# Substitutions at a nanobody interface with a nuclear transport factor 2 family protein

A loop tryptophan, accompanied by nonpolar side chains from nearby helices and strands, marks the site examined here on a nuclear transport factor 2 family protein from Actinomycetes. All complexes were modeled, and every binding outcome is a prediction rather than a measurement.

Target sequence: MTVAEHTTGRFPAEAAVARYFAAIAGRDALAWAENFAADGRSEDPVGGEPVVGREALRAFQQGIFDAFPVMSLRPVTHYYGGHQAAVTWTGHVEADGRGADFDGVNTYEVGADGLIIRQKAFWDMAGVQQQLSQA

Starting nanobody: QVQLQESGGGLVQPGGSLRLSCAASGFTFSGKYMYWVRQAPEKGLEWVSTISHDGSEKYYKESVKGRFTVSRDNAKNTLYLQMNSLKPEDAAQYYCATSHHPLMIYAEAYRGQGTQVTVSS

Predicted structure:
């Protein structure tokens, strides 16, 4: 018996969060984008222009996969409240002899249909860019 | 189509100052993070500075922090880099850049032709 099956108070956002990280682990940009609402949006990192709509989301995520042959994003701690979630994570990227290790927090707002309406990512962009600048 | 044109480079003595400019067109400049990157001879591209779309967040490579200041004027579609206390290791071709994601500035980024900064005694 797994601990995850027996708990009461399962939250609507749990499946969407699980699909989000599974699609990244499988390097499946289409599945990743289809986990968003038709007009869903990703803000990564917070402060930039959001990526809006499934085709833009798919192309965005595919671009990340294409740029980084080695990429992982591992969820660590999950916090749920109704149709929203905050999830801490650790990440790693490598390309062309450059690499970075970093961590951050994602937030999710999930619609009644179980799809992500808004996702935001909070992480130290300058720290990652510094790591990637090592020659 | 994205167009970026850097200017303001030149020859300066150690300790001197230069102000670089980048004229942007062909995209919504005020909606994009902008970057300065540089390349010394026989070296790869090196990230220098990042500025958020509205200029409220500014980030610097550690070796230039306190000496360089990035800024932008969204009404003029222009990015700036004020470089003070220049050192020989700052000599490089400087590029302004934009990209779909901050992780991709070394892989898939739009950048101009660059402007040369030379630091010599």
């Amino acid at each position: 018996m797994t601990v995850a099956e027996h708990t009461t108070g399962r939250f609507p956002a749990e499946a969407a969060v699980a699909r989000y990280f599974a699609a990244i682990a499988g390097r499946d940009a289409l599945a990743w984008a289809e986990n968003f609402a038709a007009d869903g949006r990703s803000e990564d990192p917070v402060g930039g222009e959001p990526v809006v709509g499934r085709e833009a989301l798919r192309a965005f995520q595919q671009g990340i996969f294409d740029a980084f042959p080695v990429m992982s994003l591992r969820p660590v701690t999950h916090y749920y409240g109704g149709h929203q979630a905050a999830v801490t994570w650790t990440g790693h990227v490598e390309a062309d002899g450059r690499g970075a290790d970093f961590d951050g927090v994602n937030t999710y707002e999930v619609g009644a249909d179980g799809l992500i309406i808004r996702q935001k990512a909070f992480w130290d962009m300058a720290g990652v860019q510094q790591q990637l600048s090592q020659a | 189509q994205v167009q970026l044109q850097e200017s303001g480079g030149g020859l300066v003595q150690p300790g001197g100052s230069l102000r670089l400019s980048c004229a942007a067109s062909g995209f919504t400049f005020s909606g994009k993070y902008m970057y300065w990157v540089r390349q010394a001879p026989e070296k790869g591209l090196e990230w220098v500075s990042t500025i958020s779309h509205d200029g409220s967040e500014k980030y610097y490579k550690e070796s230039v922090k306190g000496r360089f200041t990035v800024s932008r004027d969204n009404a003029k579609n222009t990015l700036y880099l004020q470089m003070n206390s220049l050192k020989p290791e700052d000599a490089a071709q400087y590029y302004c850049a934009t990209s779909h994601h901050p992780l991709m500035i070394y892989a898939e980024a739009y950048r101009g032709q660059g402007t040369q900064v030379t630091v010599s005694s």

Residues are numbered sequentially along each chain, not by an antibody scheme. In the starting model, the binder's CDR3 residues H101, P102 and L103 gathered around the tryptophan, target W123. CDR1 and CDR2 met the target's G47 loop and M125, while framework W47 lay against target A126, Q129 and Q130. Each design was made from and compared with the current lead, initially the starting nanobody.

## 1. H53Y and M104H

The design carrying H53Y and M104H was predicted to bind worse. Binder H53 had hydrogen-bonded to the backbone of target G47, and M104 had rested on target G63 and I64. The variant could not be placed reliably, so a disrupted hydrogen bond and a poorer match to the nonpolar helix surface remained only possible causes.

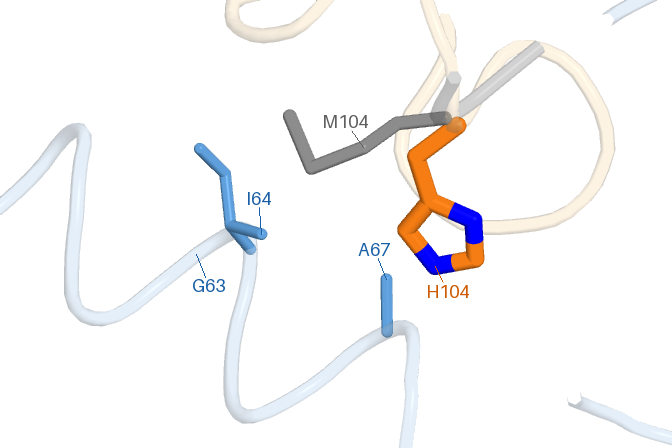
M104H beside target G63, I64 and A67, with the old side chain in gray, the new one in orange and target residues in blue. These views use one predicted model apiece and draw its polar contacts as dashes; only those that persist from model to model count as bonds in the text.

## 2. Y59F and L103F

Y59F with L103F also weakened predicted binding. Binder Y59 had contacted target M125 and A126, while L103 sat among target F68, V93, W123 and V128. No dependable pose emerged. A rigid ring may have fitted that cluster less well than leucine, although the missing tyrosine hydroxyl could also have mattered.

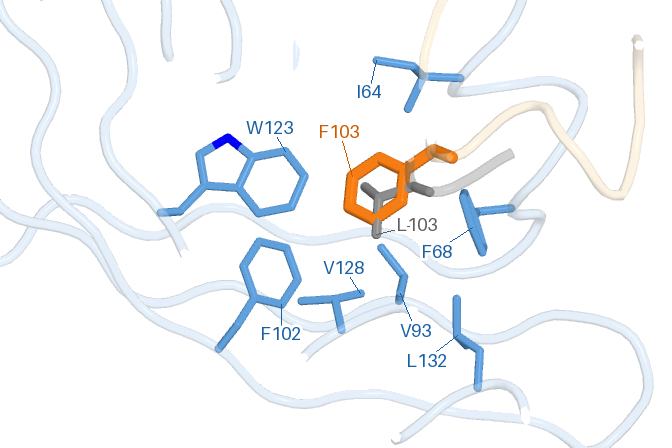
L103F among target F68, V93, F102, W123 and V128.

## 3. Y59E and L103D

With Y59E and L103D, the nanobody was predicted to bind far worse. Both positions had faced largely nonpolar target surface, and both now carried carboxylates. The new contacts were uncertain, but stripping water from a charge is costly, and target F68, V93 and W123 offered no countercharge at binder position 103.

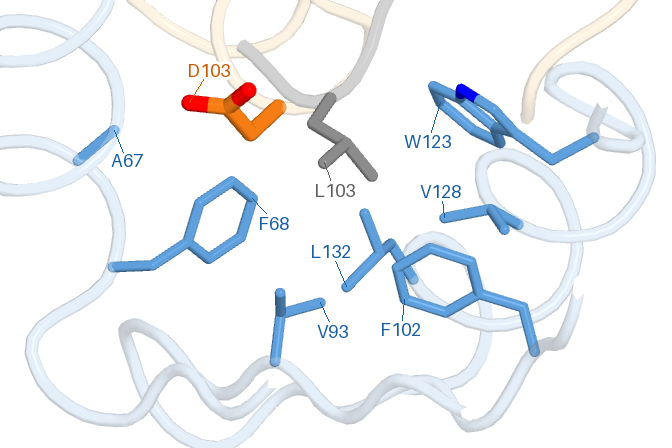
L103D with target F68, V93, W123 and V128.

## 4. H53N and P102N

Predicted binding declined with H53N and P102N. Binder P102 had nestled against target P45, W123 and M125, its backbone hydrogen-bonded to target Q129. Asparagine there may have loosened CDR3 and reduced nonpolar contact, while the shorter side chain at 53 may have missed target G47. The model was too uncertain to confirm either idea.

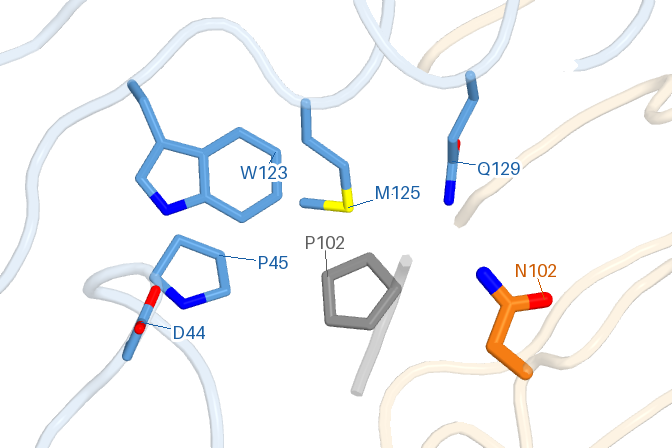
P102N, laid onto the earlier design's pose, near target P45, W123, M125 and Q129.

## 5. H101A and P102F

Together, H101A and P102F gave a design predicted to bind worse. Binder H101 had touched target D44, F60, I64 and W123, a surface that alanine could hardly cover. Next door, phenylalanine added bulk and removed proline's backbone restraint. Either change might have unsettled the loop, for which no trustworthy placement was found.

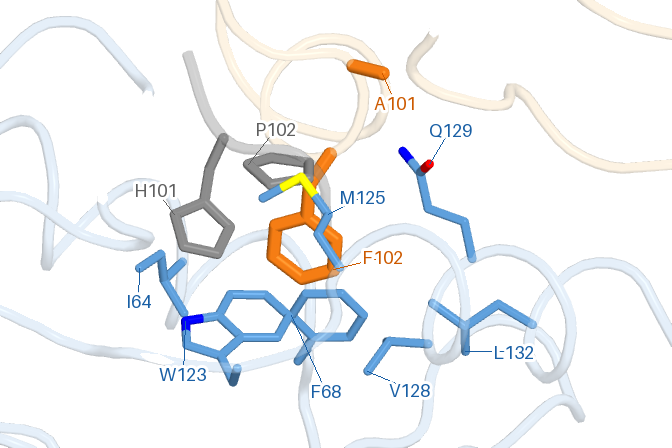
P102F and H101A with target I64, F68, W123 and M125.

## 6. Y35S and Y106E

The Y35S and Y106E design was predicted to bind worse. Binder Y35 had only grazed target Q129, whereas Y106 had lain against target R98, L132 and S133. Glutamate might in principle pair with the arginine, but would sacrifice the ring's broad contact surface. The pose was unresolved, and an effect of shrinking position 35 could not be excluded.

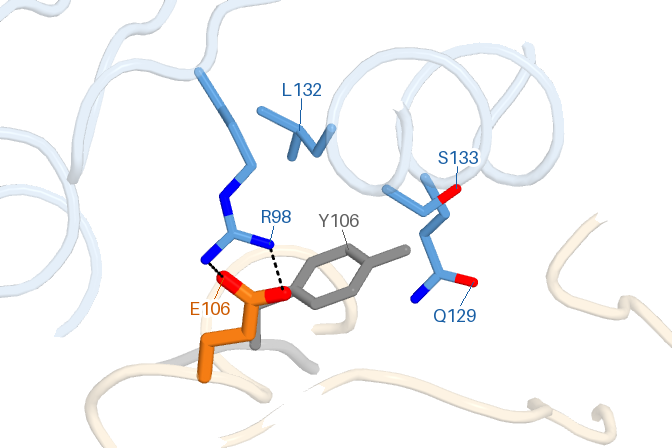
Y106E beside target R98, L132 and S133.

## 7. S52G and H101N

S52G and H101N left predicted binding about the same and were not kept. Binder position 52 had no persistent target contact in either form. N101 stayed against target F60 and hydrogen-bonded to the backbone of D44, but no longer reached I64 or W123. Elsewhere, binder Y35 gained contact with target Q129, and binder T50 lost contact with target M125. These gains and losses may have roughly canceled.

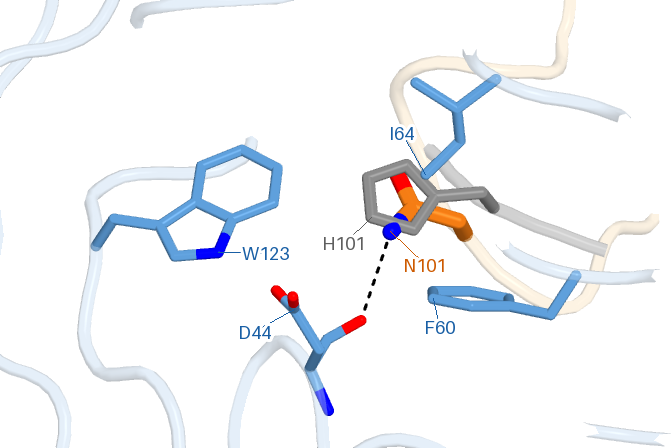
H101N among target D44, F60, I64 and W123.

## 8. I105R and Y106F

Combining I105R with Y106F made predicted binding worse, so the starting nanobody remained the current lead. Binder I105 had made only marginal contact with target Q129, and Y106 had adjoined target R98. A new arginine near that positive charge might have been unfavorable, but the complex was poorly defined and the two substitutions could not be separated.

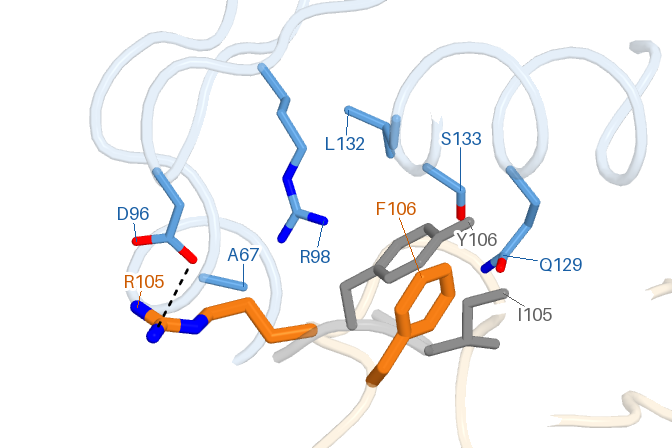
Y106F and I105R near target R98, Q129, L132 and S133.

## 9. Y106F and A107I

The design carrying Y106F and A107I was predicted to bind far better and became the current lead. Binder F106 preserved the tyrosine's contacts with target R98, L132 and S133. Where A107 had met only target A67, I107 also reached F68 and A95. Binder W47 gained a backbone hydrogen bond to target S133, while H53 lost its bond to target G47 and M104 left target G63. Fuller coverage of nonpolar surface plausibly explained the gain, although neither substitution was tested alone.

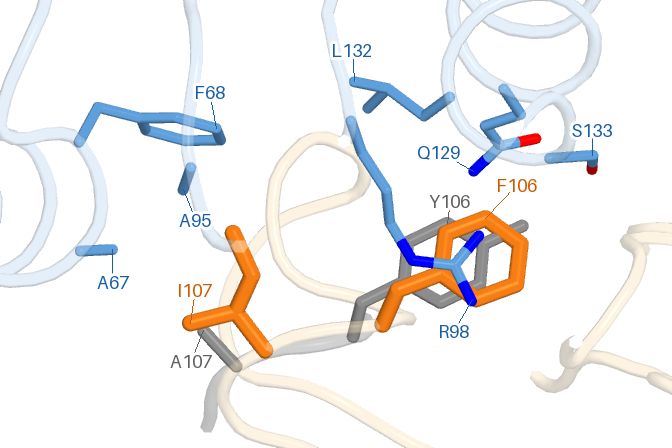
Y106F and A107I with target A67, F68, A95, R98 and L132.

## 10. S52N and E57Q

Predicted binding improved with S52N and E57Q, and both were carried forward. Unlike serine, binder N52 hydrogen-bonded to the backbone of target G47; position 57 made no lasting contact before or after. Binder H53 regained its bond to target G47 and M104 returned to target G63, while binder Y33 lost its hold on target G47. Glycine leaves its backbone accessible, which may suit an amide partner, but removing the charge at 57 could also have contributed.

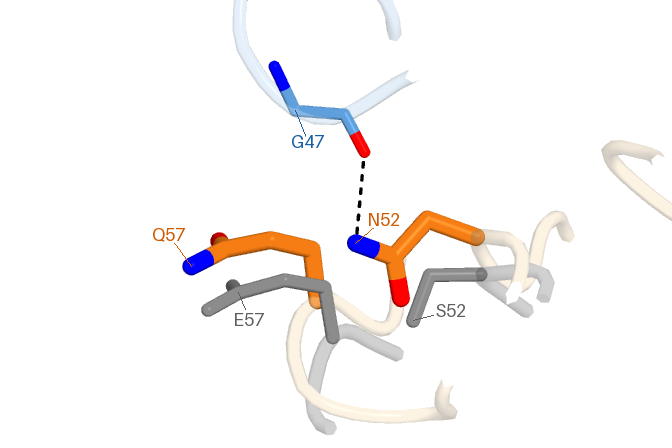
S52N and E57Q shown with target G47.

## 11. G31S and E108K

With G31S and E108K, the nanobody was predicted to bind far better, making it the current lead. Binder position 31 merely brushed target E49 in both forms. E108 had lacked a consistent partner, whereas K108 lay against target D66 and A67. Binder L45 also gained a main-chain hydrogen bond with target Q134, and M104 moved off target G63 and I64. Reversing a negative charge beside an aspartate offered a reasonable explanation, though the serine's share was unknown.

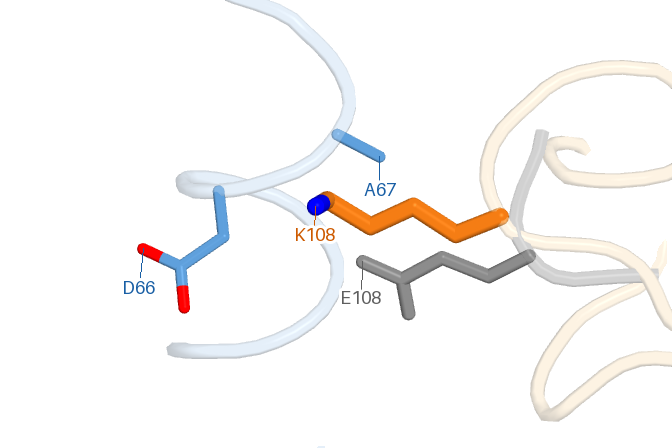
E108K beside target D66 and A67.

## 12. S31R and F106E

S31R and F106E produced a design predicted to bind far worse. Binder S31 had been at the fringe of the interface near target E49, while F106 had covered target R98, L132 and S133. No reliable arrangement was obtained. As in design 6, the result suggested that glutamate could not replace a ring at 106, although a second substitution again clouded the comparison.

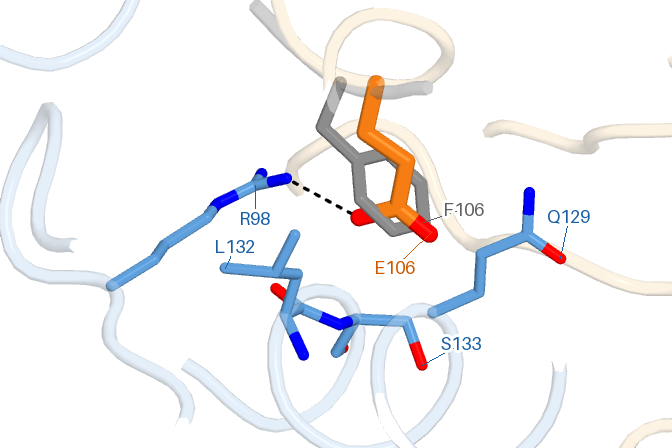
F106E near target R98, Q129, L132 and S133.

## 13. L103Y and I105S

Predicted binding fell sharply with L103Y and I105S. In the current lead, binder L103 contacted target F68, F102 and W123. Y103 kept W123 but otherwise met target D44, P45, F60, I64 and M125, and binder position 105 switched from target Q129 to F68. Hydrogen bonds from binder L45 to target Q134 and from binder W47 to target Q129 disappeared. The tyrosine's wider contacts thus seemed to reflect a shifted interface rather than a better fit.

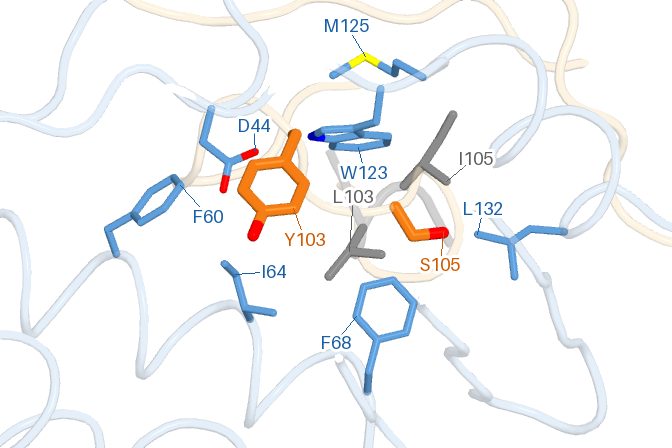
L103Y and I105S, with the old binder laid onto the new pose, among target F60, I64, F68 and W123.

## 14. H53N and P102K

The H53N and P102K design was predicted to bind far worse. Binder H53 had bonded to the target's G47 backbone and leaned on G48 and E49, while P102 had fitted against target P45 and M125. The variant's position was uncertain. Echoing design 4, a flexible, charged residue probably suited the proline's nonpolar surroundings poorly, but H53N was present both times and may have shared responsibility.

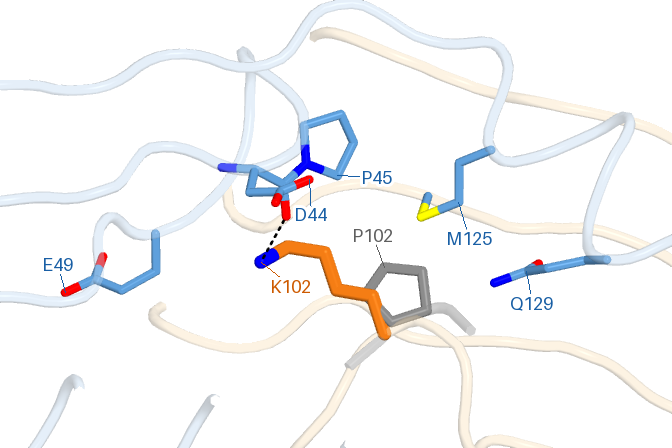
P102K with target D44, P45, M125 and Q129.

## 15. T50H and L103Y

Pairing T50H with L103Y made predicted binding far worse. Binder H50 touched target M125 and A126 but lacked threonine's hydrogen bond to Q129. Y103 gained target I64 and M125 while losing target F102. Binder L45 lost its bonds to target R98 and Q134, as did binder W47 to target Q129. The larger side chains may have pushed the framework out of register, consistent with design 13.

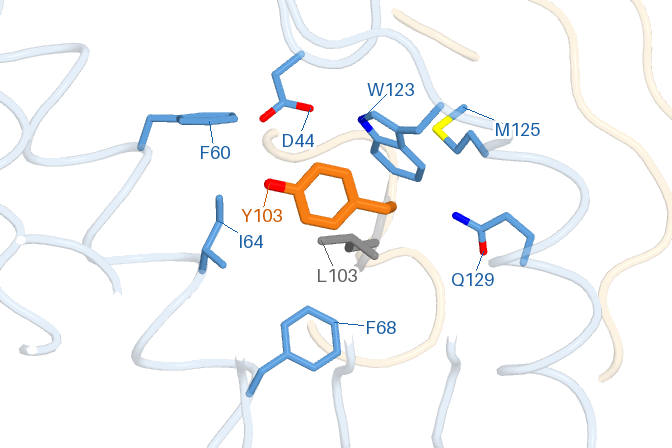
L103Y among target I64, F68, W123 and M125.

## 16. Y33M and I107L

With Y33M and I107L, the design was predicted to bind far worse. Binder L107 retained target A67, F68 and A95 and added D96, so its contacts did not explain the drop. M33 still touched target G48 and M125 but lacked the tyrosine's hydrogen bond to the G48 backbone. Binder N52 and H53 also lost their bonds to target G47, and L45 its bond to target Q134. Erosion of this polar network was a plausible cause.

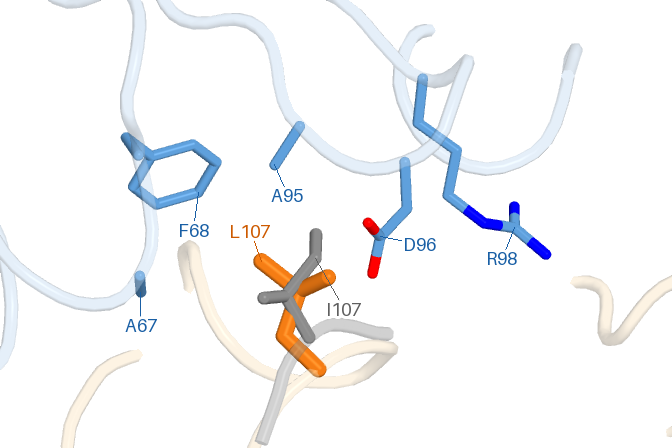
I107L beside target A67, F68, A95 and D96.

## 17. M104S and F106A

A large loss in predicted binding followed M104S and F106A. Binder M104 had rested on target A67, which serine scarcely reached. A106 kept target L132 and formed a backbone hydrogen bond to R98, but gave up the ring's packing against R98 and S133. Binder L45 and H101 lost hydrogen bonds to target R98 and D44, respectively, and K108 left target D66. Trimming both side chains probably deprived CDR3 of support.

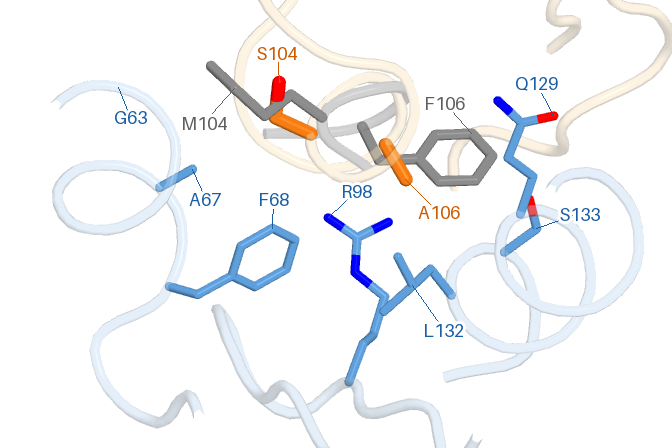
F106A and M104S with target A67, F68, R98, L132 and S133.

## 18. Y33P and H53F

The Y33P and H53F design was predicted to bind worse and was not kept. Binder P33 retained none of the tyrosine's contacts with target G48 and M125. F53 still touched target G48, but its side chain could not hydrogen-bond to G47. Renewed contact between binder M104 and target G63 and I64 apparently did not offset the looser hold on the glycine loop.

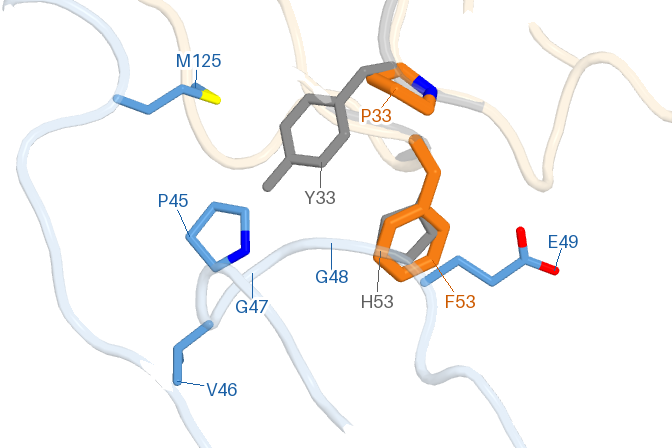
H53F and Y33P near target G47, G48, E49 and M125.

## The resulting nanobody

Design 11 was the best overall and was predicted to bind far better than the start, with a confidently modeled interface. It carried G31S, S52N, E57Q, Y106F, A107I and E108K.

Final sequence: QVQLQESGGGLVQPGGSLRLSCAASGFTFSSKYMYWVRQAPEKGLEWVSTINHDGSQKYYKESVKGRFTVSRDNAKNTLYLQMNSLKPEDAAQYYCATSHHPLMIFIKAYRGQGTQVTVSS

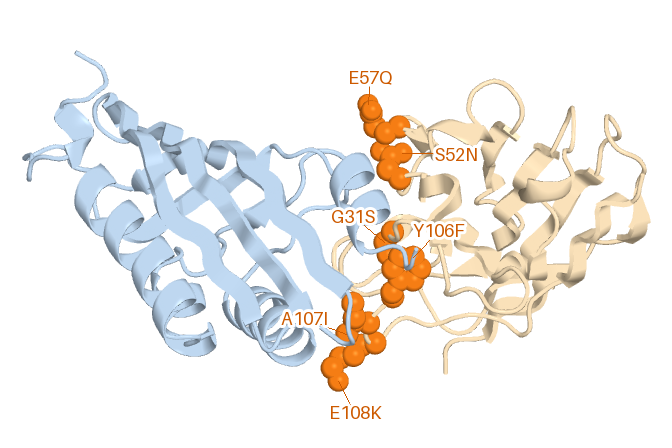
The whole final complex, with the target in pale blue, the binder in pale orange and side chains that differ from the start as orange spheres.

## What the predictions favored

Because substitutions came in pairs, preferences at single positions are inferences. Around target W123, the predictions favored proline at binder position 102 and leucine at 103, with histidine or apparently asparagine at 101. Further along CDR3, they favored phenylalanine at 106 against target R98 and L132, isoleucine at 107 against target A67, F68 and A95, and lysine at 108 beside target D66.

Around this core, the preferred models used hydrogen-bonding side chains: binder Y33, N52 and H53 for the backbone of target G47 and G48, and binder W47 and T50 for target Q129. The backbone of binder L45 engaged target R98 and Q134.

The predictions argued against aromatic or acidic residues at binder position 103, replacing the proline at 102, glutamate or alanine at 106, and substitutions that gained contact at the expense of the surrounding hydrogen bonds.